User: The target is a carboxymuconolactone decarboxylase-like domain-containing protein: MESLKEISPDFARYLIEFPFGDIYARPGLDLRQREIATIAALTALGNARPQLEVHIAAGLNVGLSQQEIIEIVMQMAVYAGFPAAINGLNAAKTVFDRHPTS
The starting binder is a nanobody: QVQLVESGGGSVQAGGSLRLSCVASGDTGYILVLGWFRQAPGKEREGVAALLVLYGKTYYADSVKGRFTVSLDNAKNTVYLQMNSLKPEDTALYYCAAGKRVSTGILQPEKYDYWGQGTQVTVSA

Backbone model:
Amino acid sequence: MESLKEISPDFARYLIEFPFGDIYARPGLDLRQREIATIAALTALGNARPQLEVHIAAGLNVGLSQQEIIEIVMQMAVYAGFPAAINGLNAAKTVFDRHPTS
Amino acid sequence: QVQLVESGGGSVQAGGSLRLSCVASGDTGYILVLGWFRQAPGKEREGVAALLVLYGKTYYADSVKGRFTVSLDNAKNTVYLQMNSLKPEDTALYYCAAGKRVSTGILQPEKYDYWGQGTQVTVSA
Repeated sequence: MESLKEISPDFARYLIEFPFGDIYARPGLDLRQREIATIAALTALGNARPQLEVHIAAGLNVGLSQQEIIEIVMQMAVYAGFPAAINGLNAAKTVFDRHPTS
Repeated sequence: QVQLVESGGGSVQAGGSLRLSCVASGDTGYILVLGWFRQAPGKEREGVAALLVLYGKTYYADSVKGRFTVSLDNAKNTVYLQMNSLKPEDTALYYCAAGKRVSTGILQPEKYDYWGQGTQVTVSA
């Protein structure tokens, strides 16, 4: 995200302002609920692992537990198949290794 | 719908340290950005430090980089400002602020929706 400012300052601004200035700022879902939906969507897409890792970490930051994130990702095996869920669980493990739960 | 209450201000000699706390209550699940601002007599309110809740990314005014650290304890809904190597020019009323949206200009006070009452920090020579 921050590195994109050198290539396209406008795109870096849009990338922050539309999701987090407009969409996430809407009432109706709090940040915990928004990250549940985002992690599920990125897991099911299967082609955005850097973004999935960012949002797994964001989920922890807004109060999702590691177990809750595992459940979200595992549920995607039902809708996107085992390869997507396996890749999502591996992404989650990578993030959890950086965020020890003490 | 969000209330912010600062504490930890006081008087300290140059070179000293203080830790400010800001407890958030109410609809805190919608807060995307937390910031610290300050206003010295005769000056405009200026951004000191900010934190993006989702990513944990921090931002600092040039005048405080390397000396001040902003952090968040999610379990306590408390944001902190650790102020080290304090200088007389750091003397100001310090405000905690919270925003429901993220934009460029994260240290601009007009980008924040909720404000605390402020806590005074005085640094003597």
Where do they meet?

Reply: The site is mostly helical, including the target's R13, I16, E17, F20, Y24, A58 and N61, with a loop from A25 to D30. The binder's CDR1 lies along that loop and target L31, CDR2 reaches between target F20 and N61, and CDR3 covers target R13 to A25. Numbering is sequential along each chain, with no antibody scheme. Every structure and outcome here is computed, and none is measured.

User: The first variant is G29Y with K100E. Binder G29 makes a backbone hydrogen bond with target L31, and K100 grazes target F20 and A25. Is it predicted to be stronger or weaker than its parent, the starting design?

Reply: Much weaker, with no reliable pose. Tyrosine may crowd the backbone pairing, or glutamate may be repelled by the target's acidic residues.

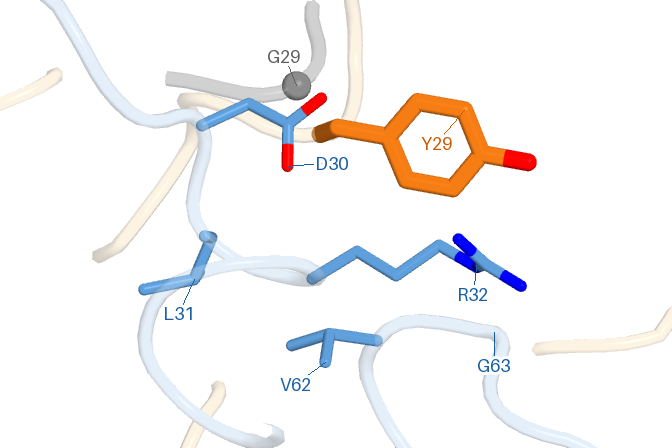
Binder G29Y near target D30, L31 and V62, with the old side chain gray, the new one orange and target residues blue. Only one of the repeated predictions is pictured each time, with dashes for its possible hydrogen bonds; only those that persist from model to model count as bonds in the text.

User: Next are L54F and G56R. Binder L54 packs against target F20, Y24, E35 and A58, and its backbone bonds to N61, which binder G56 only brushes. How does predicted binding shift?

Reply: Downward. Binder F54 keeps those contacts and adds target H55, while R56 bonds to the backbone of target N61. The added contacts leave the decline unexplained.

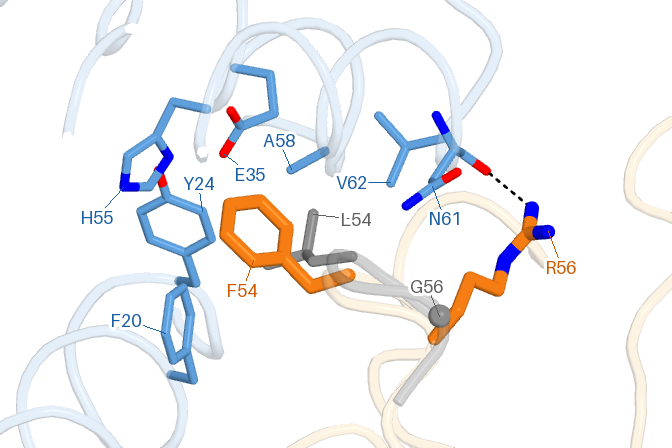
Binder L54F and G56R with target F20, Y24, H55, A58 and N61.

User: Now G29Y, Y30R, G56S and R101I. Binder G29 pairs with target L31, Y30 rests on target L29 and D30, G56 brushes target N61, and R101 bonds to target G21 and forms a salt bridge with D22. Keep, cut or indifferent?

Reply: Cut; predicted binding is far worse. No pose can be trusted. Isoleucine cannot form the salt bridge, but any of the four mutations could be responsible.

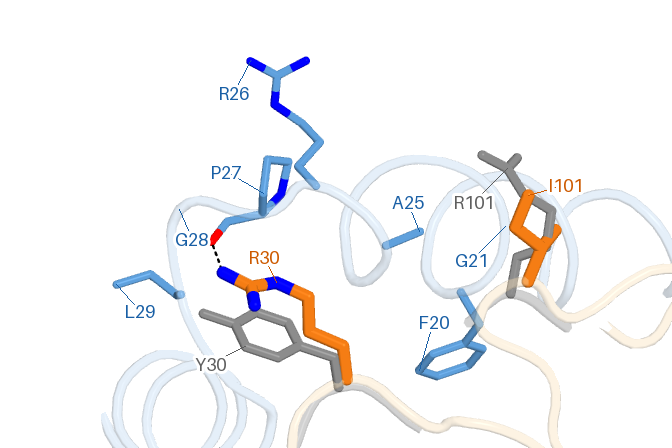
Binder Y30R and R101I near target G21, A25, P27 and L29.

User: Consider Y30F, Y55W, K100V and S103D. Binder Y30 lies on target L29 and D30, Y55 on target F20 and V54, K100 near target A25, and S103 on target E17. Is predicted binding preserved?

Reply: Essentially, yes, and the parent stays. Binder F30 keeps its contacts and adds target P27, suggesting that the hydroxyl is dispensable. Binder W55 loses target V54, and binder L32 loses target F20, so gains and losses may cancel.

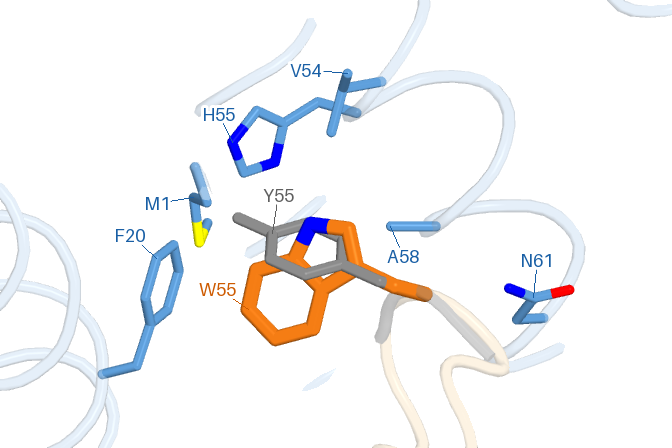
Binder Y55W with target F20, V54, H55 and A58.

User: What about Y55S with V102L? Binder Y55 packs on target F20 and V54, while V102 packs on target I16 and F20 and pairs with F20's backbone. What is predicted?

Reply: Improvement. This becomes the parent. Binder L102 keeps valine's contacts, while S55 merely skims target N61 and binder T104 loses its hydrogen bonds to target E17. The longer leucine may fill the hydrophobic patch better, though the contacts alone don't explain the gain.

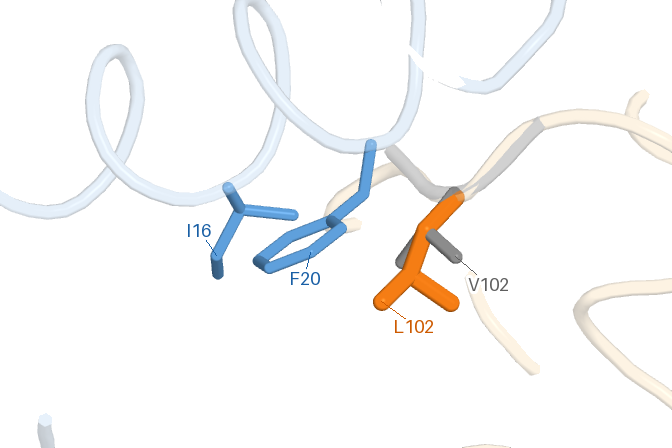
Binder V102L with target I16 and F20.

User: Take L32F, V53K, S55V and G56L. Binder L32 packs against target F20, Y24 and L31, and the other three lightly touch target N61. Do they improve predicted binding?

Reply: No, they make it much worse. Binder F32 keeps the same partners and L56 packs on target N61, but binder L54 loses target Y24. The added bulk may disturb the fit.

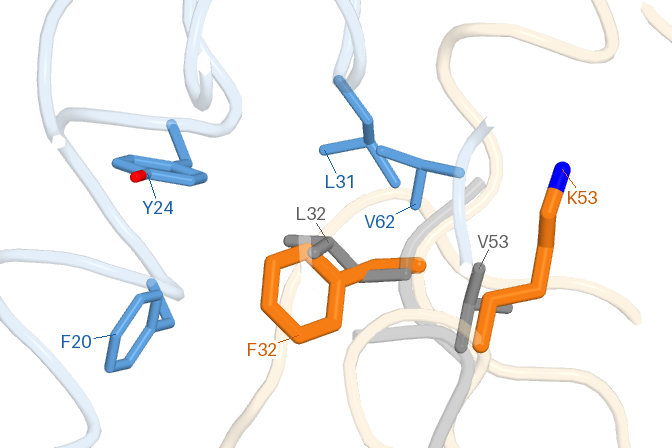
Binder L32F and V53K with target F20, Y24, L31 and V62.

User: Next come S55F, S103T, T104V and G105T. Binder S55 skims target N61, S103 skims target I16 and E17, T104 packs on target R13, and G105 has no lasting contact. Stronger or weaker than the parent?

Reply: Stronger, by prediction, and all four carry forward. Binder F55 packs on target F20, V54 and A58. Binder V104 adds target I16 and a backbone hydrogen bond to E17, while T103 and T105 gain nothing. Covering more nonpolar surface at 55 and 104 is the likely reason.

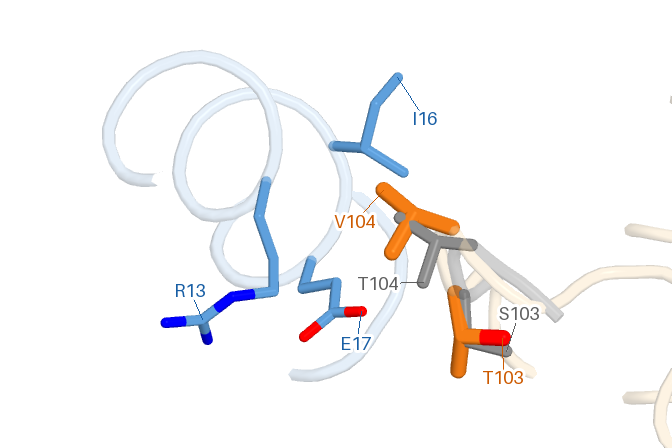
Binder T104V and S103T with target R13, I16 and E17.

User: Now G29S, L32V, L54E and L102Y. Binder G29 pairs with target L31, and all three leucines pack on target F20. Does predicted binding shift?

Reply: Sharply downward, with no credible pose. Glutamate at 54 would put a charge among nonpolar side chains and near target E35, one plausible cause among several.

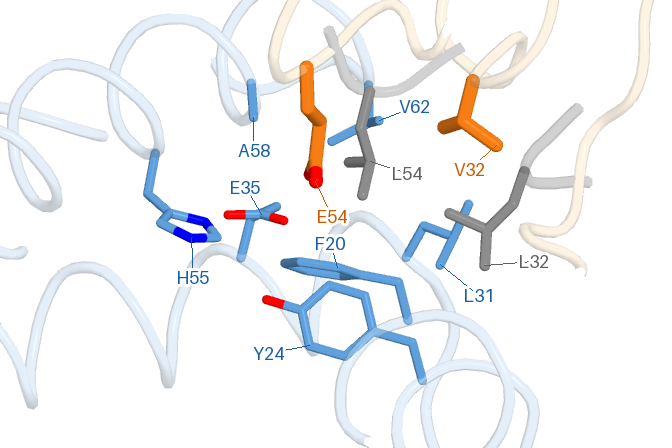
Binder L54E and L32V near target F20, Y24, L31 and E35.

User: What is the call on Y30G with L32W? Binder Y30 covers target L29 and D30, and L32 meets target F20, Y24 and L31.

Reply: Cut; predicted binding falls steeply. The model finds no dependable placement. Glycine removes the ring from the target's loop, and tryptophan may be too large for its space.

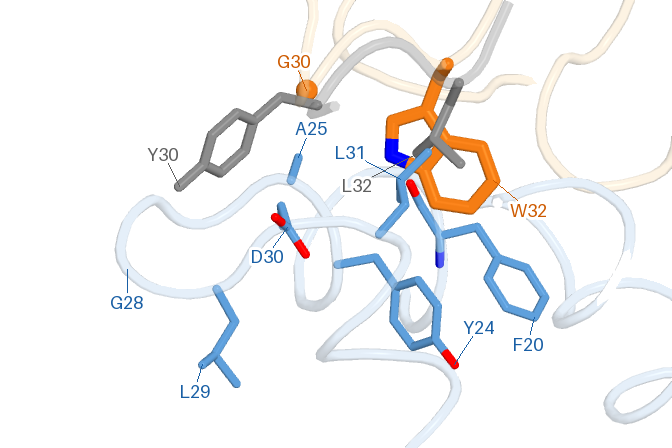
Binder L32W and Y30G near target F20, Y24, L29, D30 and L31.

User: Then F55T with L102A. Binder F55 packs on target F20, V54 and A58, and L102 both packs on and pairs with target F20. Is binding expected to hold?

Reply: No, it is predicted to drop. Binder T55 only grazes target N61, while A102 retains its F20 contacts. Binder K57 gains a salt bridge to target E2 and T103 a hydrogen bond to target E17, but these apparently cannot replace two large nonpolar side chains.

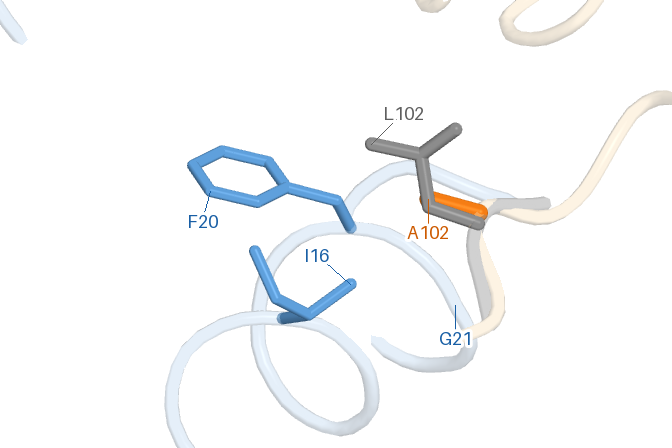
Binder L102A with target I16, F20 and G21.

User: And K100L with V104R? Binder K100 grazes target F20 and A25, while V104 packs on target R13 and I16 and bonds to E17. A verdict on the prediction?

Reply: Decline. Binder L100 hardly contacts the target. Binder R104 loses target I16 and E17 and brings its positive charge near target R13, which probably repels it.

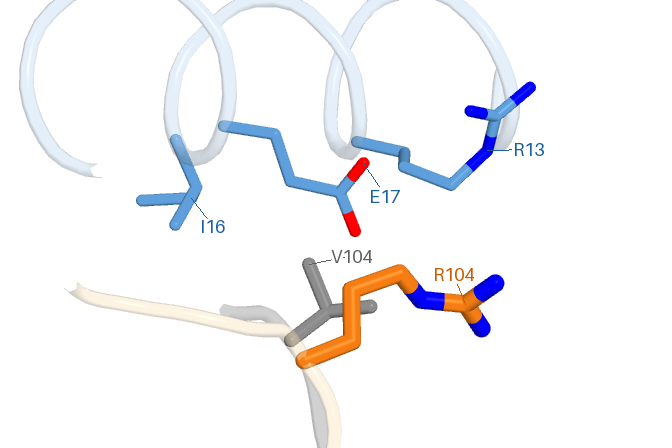
Binder V104R with target R13, I16 and E17.

User: Next is G29D with Y30K. Binder G29 pairs with target L31, and Y30 lies on target L29 and D30. Does predicted binding improve?

Reply: No, it worsens. Binder D29 keeps the backbone bond but sits near the like charge of target D30, and K30 loses target L29. Either could contribute.

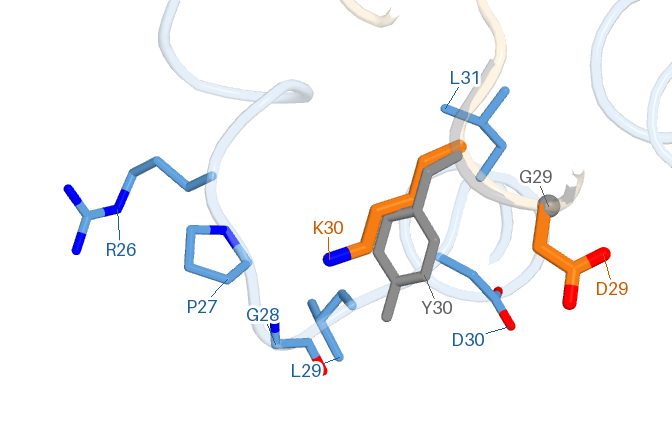
Binder Y30K and G29D with target L29, D30 and L31.

User: Consider Y30I with L102F. Binder Y30 touches target L29 and D30, and L102 sits against target F20. Is this a stronger or weaker binder?

Reply: Far weaker, by prediction. Binder I30 loses target L29. Binder F102 packs on target I16 and F20, but V104 loses I16, so the ring may be displacing its neighbor.

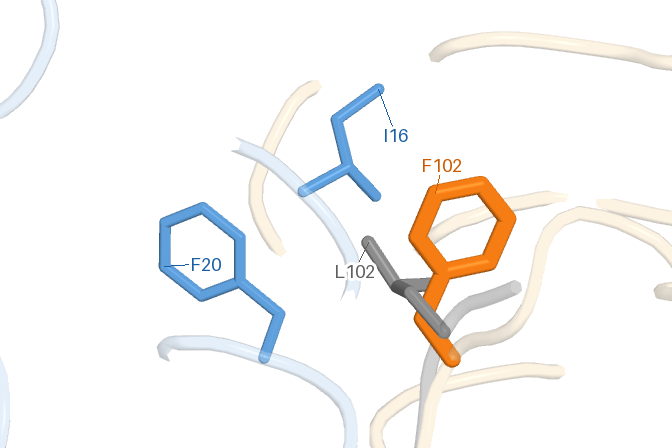
Binder L102F with target I16 and F20.

User: Now Y30V with F55M. Binder Y30 rests on target L29 and D30, and F55 on target F20, V54 and A58. Which way does predicted binding move?

Reply: Down. Binder V30 misses target L29, as lysine and isoleucine do, and M55 loses target A58. A ring seems to span each surface better.

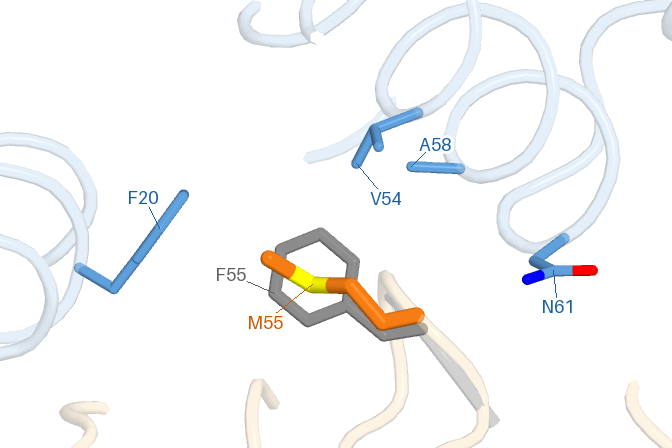
Binder F55M with target F20, V54 and A58.

User: How about L32Q with L52T? Binder L32 packs against target F20, Y24 and L31, and L52 makes no persistent target contact. Keep, cut or indifferent?

Reply: Keep; predicted binding improves, making this the parent. Binder Q32 gives up target Y24 but still packs on F20 and L31, and it hydrogen-bonds to F20's backbone. Satisfying that backbone group may be the benefit. Binder T52 remains out of contact, though it could help indirectly.

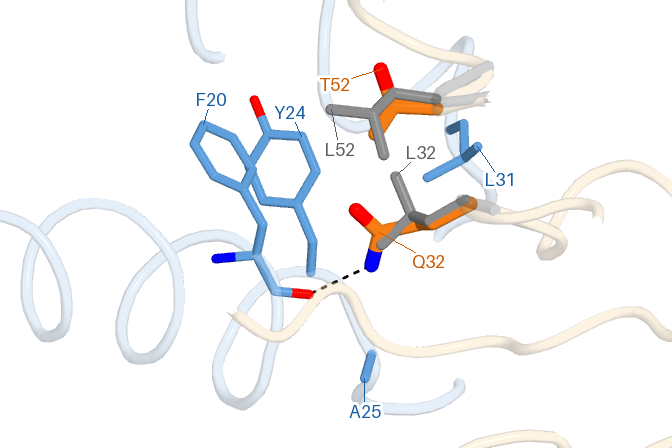
Binder L32Q and L52T with target F20, Y24 and L31.

User: Take R101L with V104T. Binder R101 bonds to target G21 and forms the salt bridge with D22, while V104 packs on target R13 and I16. Is predicted binding preserved?

Reply: No, it is greatly reduced. Binder L101 loses both polar links, L102 loses its backbone bond with target F20, and T104 bonds to target E17 but leaves I16. The arginine may anchor CDR3, although its effect is not isolated.

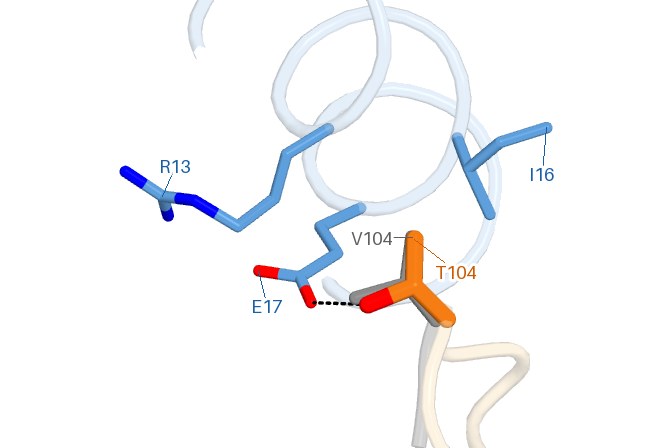
Binder V104T with target R13, I16 and E17.

User: Next, L54W with F55H. Binder L54 packs on target F20, Y24, E35, A58 and V62, and F55 on target F20, V54, H55 and A58. The predicted consequence?

Reply: Decline, and a large one. Binder W54 trades target Y24, E35 and V62 for V54 and H55, while the binder's new histidine only skims target N61. Tryptophan seems to miss leucine's pocket and take its neighbor's place.

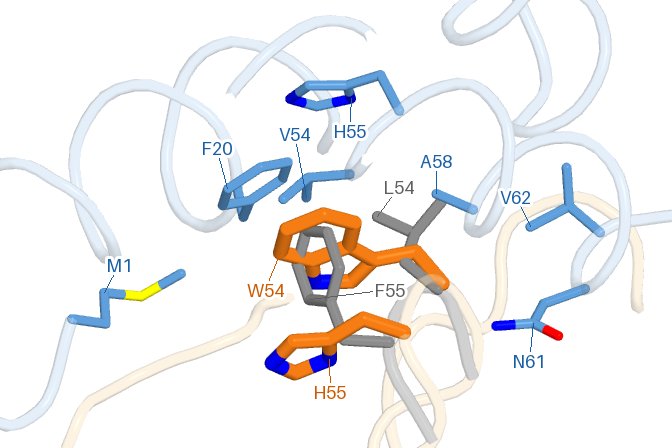
Binder L54W and F55H with target F20, V54, H55, A58 and N61.

User: What about G29K with F55L? Binder G29 pairs with target L31, and F55 covers target F20, V54, H55 and A58. Do they improve predicted binding?

Reply: No, it is far worse. Binder K29 keeps the backbone bond and touches target D30, but L55 loses target F20 and H55 and scarcely reaches V54 and A58. Lost packing may contribute, as may losing glycine's backbone freedom.

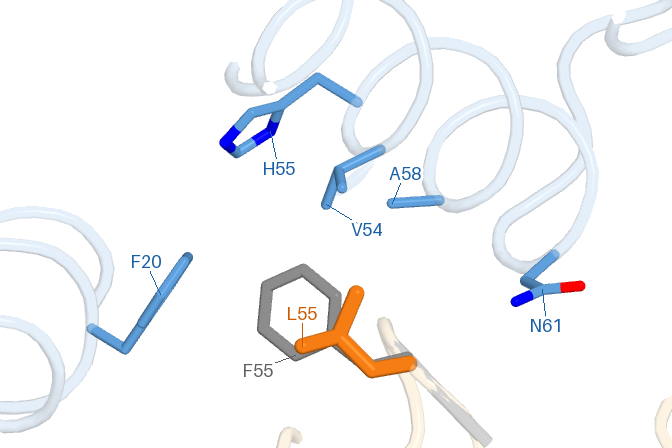
Binder F55L with target F20, V54, H55 and A58.

User: Which design is best overall?

Reply: The one carrying L32Q, L52T, Y55F, V102L, S103T, T104V and G105T. It has a confidently modelled interface and is predicted to bind far better than the start.
Its sequence is: QVQLVESGGGSVQAGGSLRLSCVASGDTGYIQVLGWFRQAPGKEREGVAALTVLFGKTYYADSVKGRFTVSLDNAKNTVYLQMNSLKPEDTALYYCAAGKRLTVTILQPEKYDYWGQGTQVTVSA

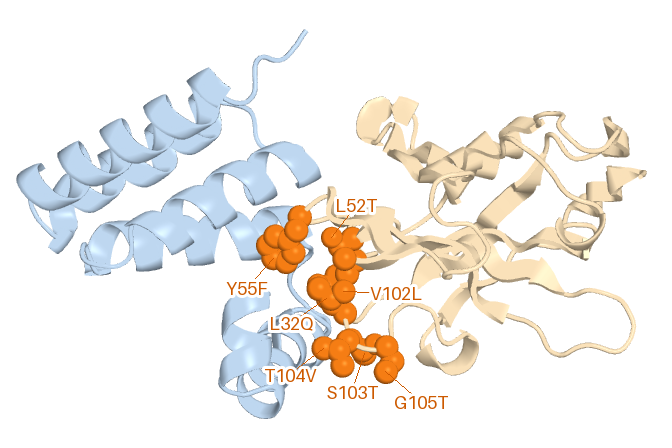
The final complex, with the target pale blue, the binder pale orange and side chains that differ from the start as orange spheres.

User: What does this target want from a binder?

Reply: The predictions favor surrounding target F20 with binder L54, F55 and L102, while Q32 and L102 hydrogen-bond to its backbone. They also favor binder R101 opposite target D22, a small nonpolar V104 on target R13 and I16, G29 pairing with target L31, and an aromatic residue at binder position 30 over target L29. Binder L54 and framework N74 add hydrogen bonds to target N61.

They disfavor aromatic bulk at binder positions 32, 54 and 102, replacing G29, removing the ring at 30, and like charges beside target R13 or D30. Phenylalanine at 55 fares best in the later parents, though serine there is tolerated in an earlier one. Because every variant changes several residues, each single-position preference remains an inference.